A nanobody against a bacterial response regulatory domain

The surface we are looking at belongs to a bacterial response regulatory domain-containing protein. It is made mostly of loops: one carries two neighbouring glutamates, another runs from small polar residues into a leucine and a phenylalanine, and a tryptophan lies nearby. Our binder is a nanobody of 118 residues. Every structure here is predicted, and every verdict on binding is computed from those structures rather than measured.

The target sequence: MHRILIVSEEEFLCDVIRLSLAGMRADVRCAPGVAAMERLSRRMLFDLVIVVGTSLFFSGRDVVRILRPPGLRKPLVYVVAWQQAEQSVLSLLECGVDQYLTFPVSLQRLRMKVANDLNRQL

The starting nanobody: QVKLEESGGGLVQAGGSLRLSCAASGRTSSLVRMGWFRQTPGKERELVAAIRLDDGSTHYADSVKGRFTISRDNAKSTVYLQMNSLKPEDTAVYYCAAETPFGKNAYWGPGTQVTVSS

This is the structural model for those sequences.
Amino acid sequence: MHRILIVSEEEFLCDVIRLSLAGMRADVRCAPGVAAMERLSRRMLFDLVIVVGTSLFFSGRDVVRILRPPGLRKPLVYVVAWQQAEQSVLSLLECGVDQYLTFPVSLQRLRMKVANDLNRQL
Amino acid sequence: QVKLEESGGGLVQAGGSLRLSCAASGRTSSLVRMGWFRQTPGKERELVAAIRLDDGSTHYADSVKGRFTISRDNAKSTVYLQMNSLKPEDTAVYYCAAETPFGKNAYWGPGTQVTVSS
């Protein structure tokens, strides 16, 4: 059973994404922000973290730095956010963010990417 | 549209204190995060401190933890940075920044110089 964390400022968006992942062999949790993400990460390991939005104050680079020890490939980190300059997206991918998805995102496509990536980890 | 205006910068001796203020005006009800960055010549801006406007939760750069405190006054749409035990390494232009949900829009102030003499 996989563990998935969704980091989202709005509970509604977390609930929508959680429902799109329903029926997968996964335990899906929500964190409203970085502090909650950090607290949960001290108590459990995640296979995937989905960060909704990007921010000057917190980015997918920070999630990789905080949650993925050097030399390890987990958790996988997705960012679902507004369109940004290609250089900015490439920088996130180079720092270890595994997927960048732009709003509006197909929940079916998101589910397929999650299933594919987590199955490859098995 | 949102405008940010910093105040409180200046010259201070090492070990001293300063309090920066950032007043937001315009469509401020859409803001969810505010904070401070700093920049020295020839380097990229670095995050100093951030605060969520809904619950007051904070985040600090390691270099300032225990010395700097970010706070908010929602009635005035203002955030503050209390800087204690200042070091020459803290010398920089300090920029206020604010964001709408999910980082859709971001706003910057013009910056205020802080100079810490030894």
């Amino acid at each position: 059973m996989h563990r998935i964390l969704i980091v989202s400022e709005e509970e509604f968006l977390c609930d929508v994404i959680r429902l799109s992942l329903a029926g997968m062999r996964a335990d899906v949790r929500c964190a409203p922000g970085v502090a909650a993400m950090e607290r949960l990460s001290r108590r459990m390991l995640f296979d995937l973290v989905i960060v909704v939005g990007t921010s000057l104050f917190f980015s997918g680079r920070d999630v990789v730095r905080i949650l993925r020890p050097p030399g390890l490939r987990k958790p996988l980190v997705y960012v679902v956010a507004w369109q940004q300059a290609e250089q900015s997206v490439l920088s996130l991918l180079e720092c270890g963010v595994d997927q960048y998805l732009t709003f509006p995102v197909s929940l079916q496509r998101l589910r397929m990417k999650v299933a594919n990536d987590l199955n490859r980890q098995l | 549209q949102v405008k940010l205006e910093e105040s409180g910068g200046g010259l201070v001796q090492a070990g001293g204190s300063l309090r920066l203020s950032c007043a937001a005006s315009g469509r401020t009800s859409s803001l969810v995060r505010m904070g401070w960055f700093r920049q020295t010549p020839g380097k990229e801006r670095e995050l100093v401190a951030a605060i969520r406007l809904d619950d007051g939760s904070t985040h600090y750069a390691d270099s300032v933890k225990g010395r700097f405190t970010i706070s908010r006054d929602n009635a005035k749409s203002t955030v503050y940075l209390q800087m204690n035990s200042l070091k020459p390494e803290d010398t920089a232009v300090y920029y206020c920044a604010a964001e709408t949900p999910f980082g859709k829009n971001a706003y910057w102030g013009p910056g205020t110089q802080v100079t810490v003499s030894s």

Numbering runs sequentially along each chain, with no antibody scheme. At the start, the binder's F37, L47, A50, A97, E99, A106 and W108 gather around the target's L56 and F57. Binder R33 forms a salt bridge with target E9, while the CDR3 stretch from F102 to K104 lies along target E9, T54 and W82. Each variant makes one substitution in the reference, meaning the best design so far.

1. We begin with E99->Y in CDR3, which is predicted to bind far worse. The glutamate hydrogen-bonds to target S55 and the backbone of L56, and rests against F57. With tyrosine, the complex cannot be placed reliably, so we have no new contacts to read. A bulky ring probably cannot reproduce the carboxylate's bonds in that space.

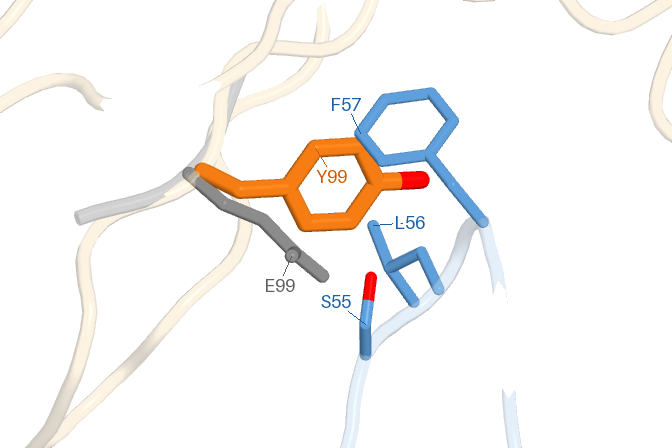
E99->Y overlaid on the reference pose, with the old side chain in gray, the new one in orange, and target S55, L56 and F57 in blue. The close-ups each come from a single predicted structure, whose polar contacts are dashed; some don't hold up in repeat predictions, and the text doesn't count them.

2. With A106->L, also in CDR3, the predicted binding is about the same. Alanine touches target L56, and so does leucine. Elsewhere, the backbone of binder F102 loses its hydrogen bond to target E9. The extra hydrocarbon brings no net benefit, and we keep the alanine.

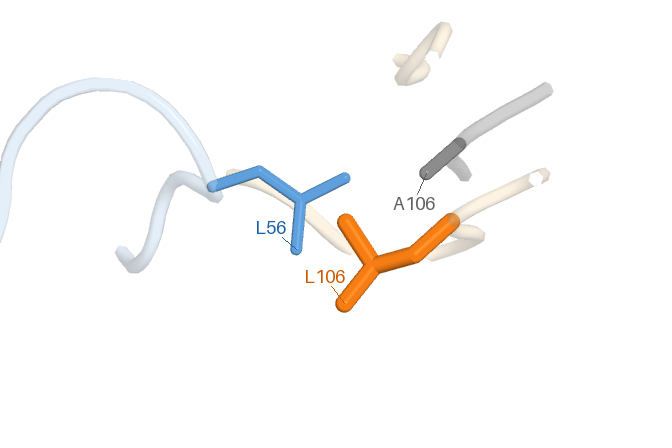
The substitution A106->L beside target L56.

3. Next is E99->F, and it underperforms badly in silico. Phenylalanine has no side-chain group to take over the hydrogen bonds to target S55 and L56, and no dependable binding mode emerges. With or without a hydroxyl, a ring seems a poor replacement for this glutamate.

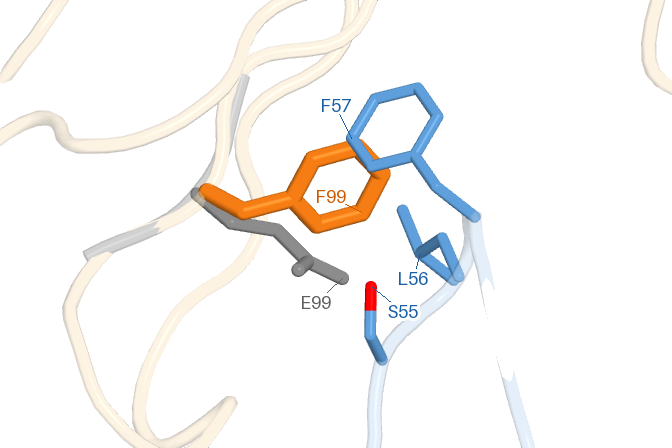
E99->F overlaid on the reference pose, near target S55, L56 and F57.

4. At the base of CDR3, A97->Y gives a large predicted loss. The alanine's methyl group sits against target F57, and with tyrosine the docking becomes uncertain. Aromatic rings often pair well, but only given room, and the likely problem is that F57 already occupies it.

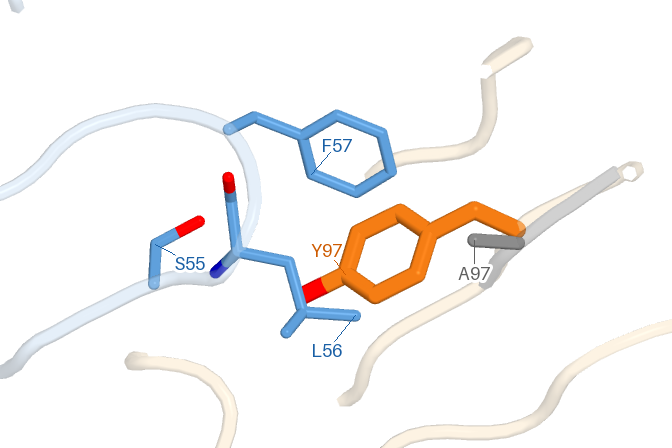
A97->Y superimposed on the reference pose, with target S55, L56 and F57.

5. For A97->F, the modelled interaction gets much weaker. Again a trustworthy arrangement of the two proteins is lacking, where alanine made a simple contact with target F57. Since phenylalanine is wholly nonpolar, tyrosine's hydroxyl is unlikely to have been the difficulty. Size is the common factor.

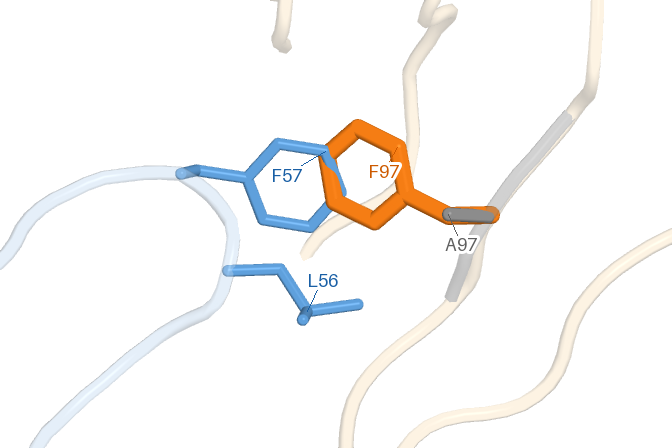
A97->F superimposed on the reference pose, with target L56 and F57.

6. Further along CDR3, P101->R is predicted to bind better. Proline only grazes target E9 and W82, whereas arginine lies against target E10 and forms a salt bridge with it. A long, positive side chain plausibly suits this acidic loop, though removing proline also frees the backbone. This variant becomes the reference.

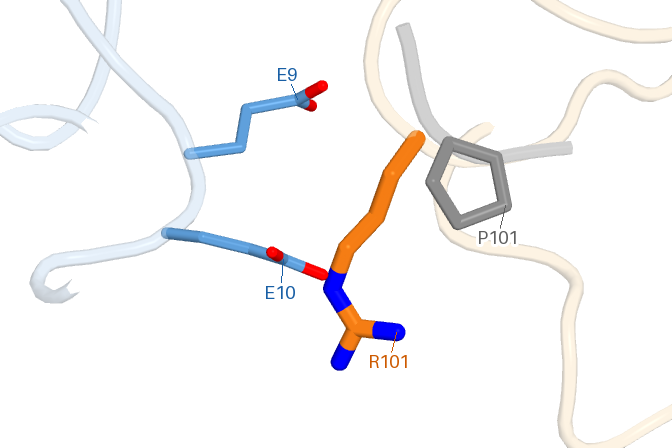
P101->R next to target E9 and E10.

7. One position on, F102->S outperforms the reference in silico. Phenylalanine presses against target E9, E10, L13, V52 and G53. Serine gives up that packing but keeps the backbone hydrogen bonds to target E9 and T54, while binder R101 loses its salt bridge to E10. Lost contacts do not explain a gain; perhaps a small polar residue lets the loop sit more comfortably. We carry S102 forward with R101.

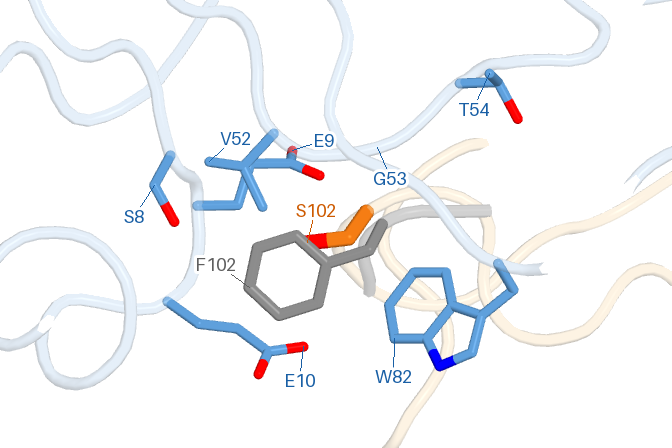
F102->S among target S8, E9, E10, V52, G53, T54 and W82.

8. Now A106->S, which leaves the modelled interaction essentially unchanged. Serine contacts target L56 just as alanine does. Taken with the leucine variant, this suggests a position that tolerates modest changes in size and polarity. The reference keeps its alanine.

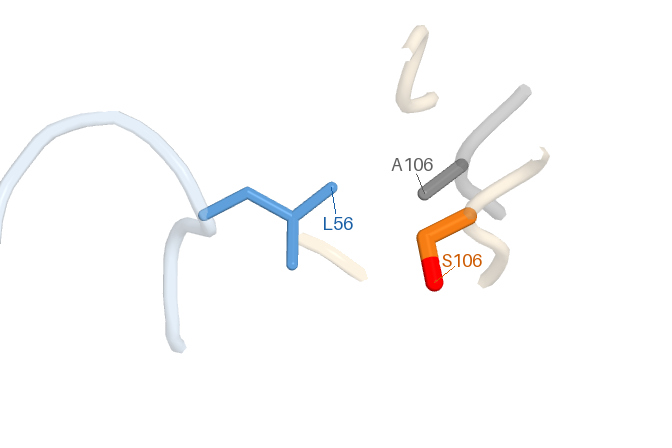
The substitution A106->S beside target L56.

9. In CDR1, G35->I ranks far worse in the predictions. Glycine makes only the lightest contact with target F57, and isoleucine leaves the binder without a well-defined position on the target. What looks like a gap to fill may be the clearance that the F57 ring needs.

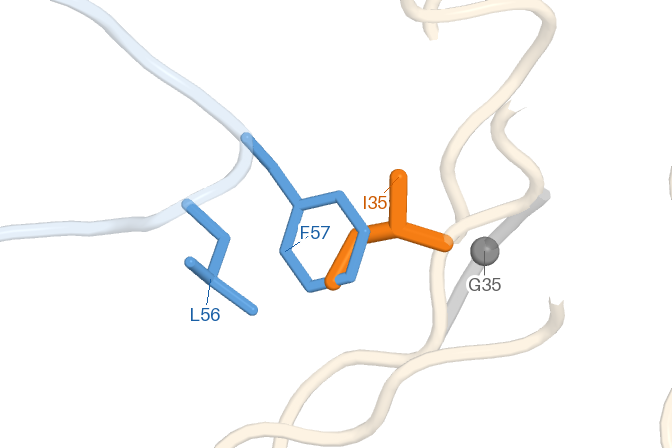
G35->I overlaid on the reference pose, near target L56 and F57.

10. The substitution E99->M brings a large predicted loss. In the current reference, the glutamate still bonds to target S55 and the L56 backbone; with methionine, the placement is too uncertain to interpret. Methionine is flexible and close to glutamate in size, so bulk alone is an unlikely explanation. The missing carboxylate fits all three replacements.

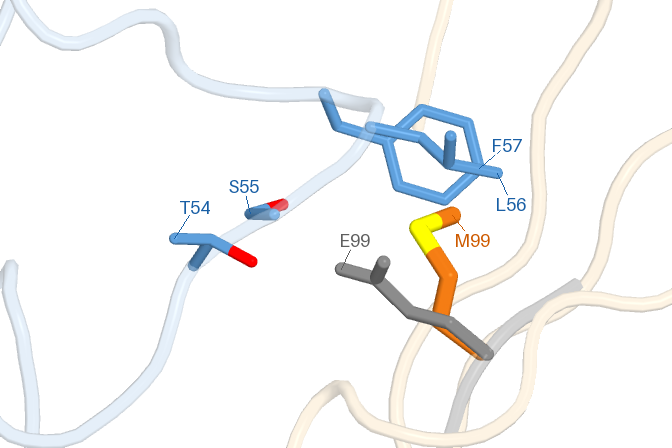
E99->M overlaid on the reference pose, with target T54, S55, L56 and F57.

11. In CDR1, R33->Y is predicted to bind much worse. Arginine forms a salt bridge with target E9 and leans on F57. Tyrosine still touches F57 and even hydrogen-bonds to E9, so the partners stay the same. The charge is gone, however, and a neutral bond from a rigid ring appears to be a poor substitute.

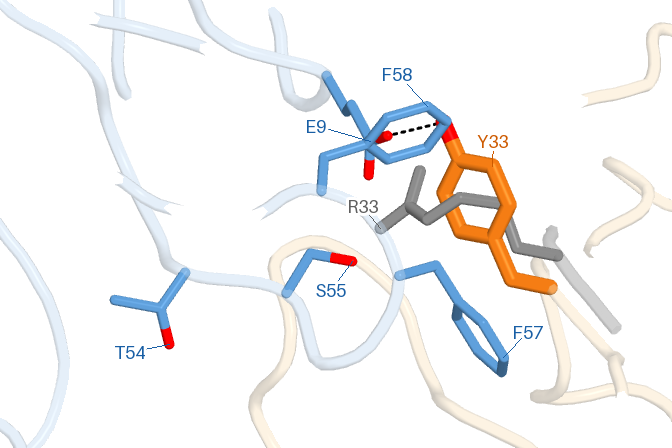
R33->Y with target E9, T54, S55, F57 and F58.

12. With S102->W, the modelled interaction gets far weaker. Tryptophan reaches target E10, L13 and W82, and binder R101 regains its salt bridge to E10. But the backbone hydrogen bonds from position 102 to target E9 and T54 disappear. The large ring probably displaces the loop, and the added packing does not compensate.

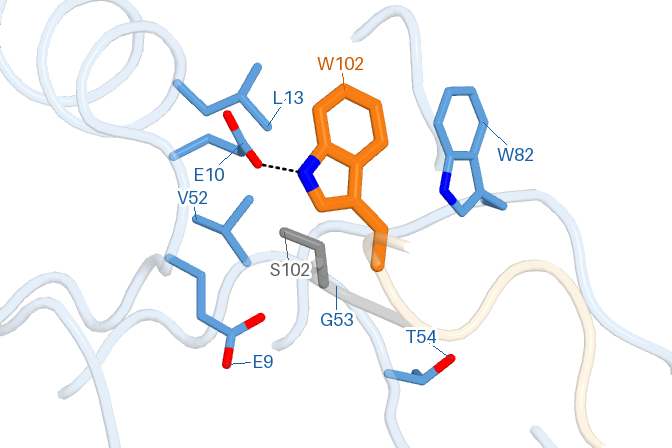
S102->W among target E9, E10, L13, V52, G53, T54 and W82.

13. We turn to A97->W, which underperforms by a wide margin in silico. The largest side chain replaces the methyl that meets target F57, and no credible complex results. All three aromatics now point toward the same inference: space is tight here.

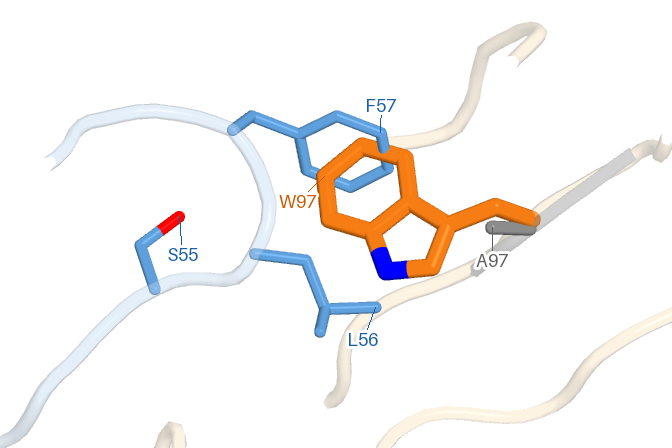
A97->W superimposed on the reference pose, with target S55, L56 and F57.

14. For R33->Q, we see a predicted loss. Glutamine keeps the contact with target F57 but loses the salt bridge to E9. Binder R52, in CDR2, pairs with E9 instead, without making up the difference. The drop is smaller than with tyrosine, yet both neutral replacements suggest that positive charge matters at position 33 itself.

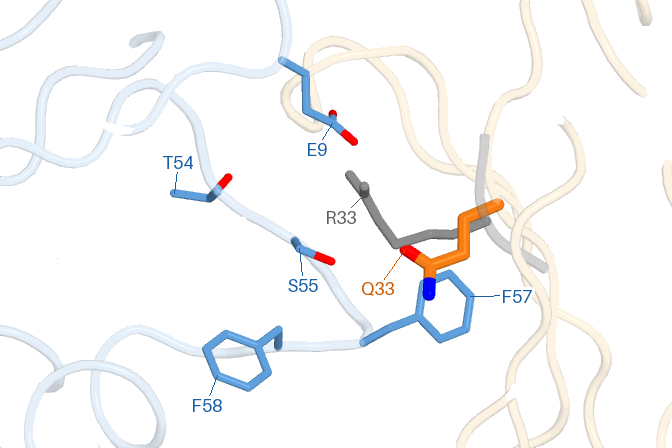
R33->Q with target E9, T54, S55, F57 and F58.

15. The reversion R101->P ranks about level with the reference in the predictions. Here arginine touches target E9 and E10 and hydrogen-bonds to the E9 backbone, while proline touches only E10. The earlier advantage of arginine thus seems to depend on its neighbour: with serine at 102, the salt bridge is already absent and there may be little to lose. R101 stays.

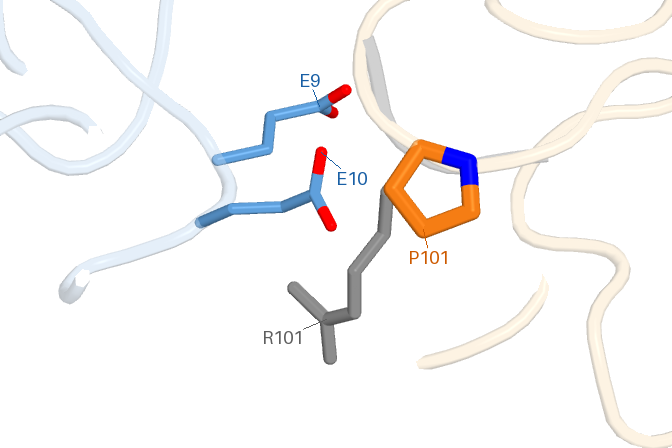
R101->P next to target E9 and E10.

16. The substitution S102->D gives a predicted gain. Aspartate keeps serine's backbone hydrogen bonds to target E9 and T54, adds bonds to S8 and the E9 backbone, and nestles against S8, E9, V52 and W82. There are apparent costs: its negative charge lies close to that of E9, and binder G103 loses a backbone bond to target T54. The new, local hydrogen bonds presumably outweigh both, and this variant becomes the reference.

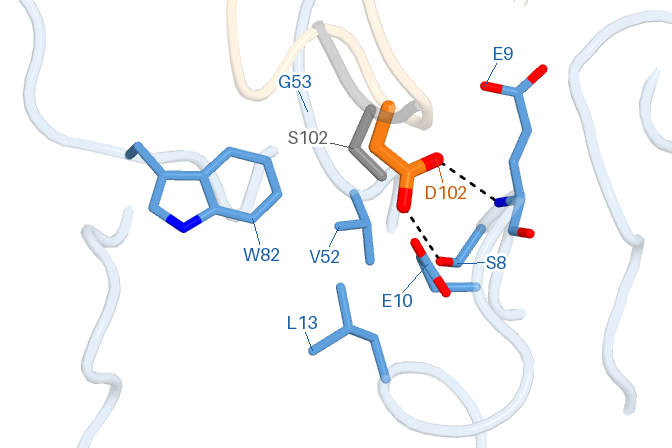
S102->D among target S8, E9, E10, L13, V52, G53 and W82.

That last variant is the best overall. It differs from the start by P101->R and F102->D, the latter reached by way of serine. It is predicted to bind far better than the starting nanobody, and its interface is modelled with confidence.

The final sequence: QVKLEESGGGLVQAGGSLRLSCAASGRTSSLVRMGWFRQTPGKERELVAAIRLDDGSTHYADSVKGRFTISRDNAKSTVYLQMNSLKPEDTAVYYCAAETRDGKNAYWGPGTQVTVSS

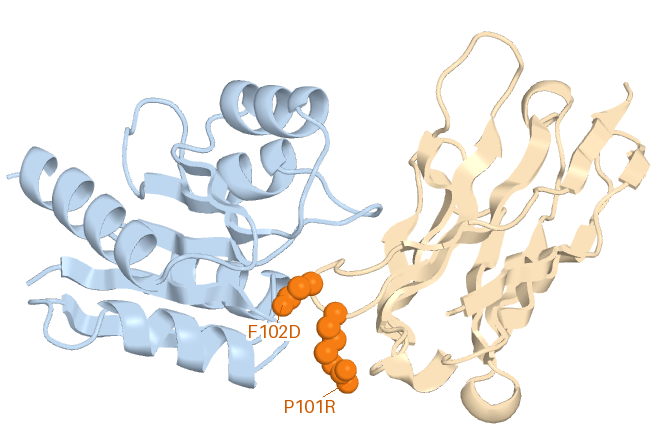
The whole final complex, with the target in pale blue, the binder in pale orange, and the changed side chains R101 and D102 as orange spheres.

So what does this target want from a binder? The predictions favor a hydrophobic cradle for its L56 and F57, formed by binder F37, L47, A50 and W108, which are never varied here, together with small residues at 35 and 97. Keep glycine and alanine there, and avoid filling that space with isoleucine at 35 or an aromatic at 97. Binder position 106 is more forgiving, with alanine, serine and leucine faring alike.

Around the cradle, the predictions favor specific polar partners. Glutamate at binder position 99 serves target S55 and the L56 backbone, and aromatic or nonpolar replacements are best avoided. Arginine at 33 pairs with target E9 and outranks both neutral alternatives. At 102, the preference is for a short polar side chain that preserves the backbone bonds to target E9 and T54, best of all aspartate reaching target S8, rather than a large ring. Arginine at 101 is a reasonable choice beside target E10, though its predicted benefit depends on context.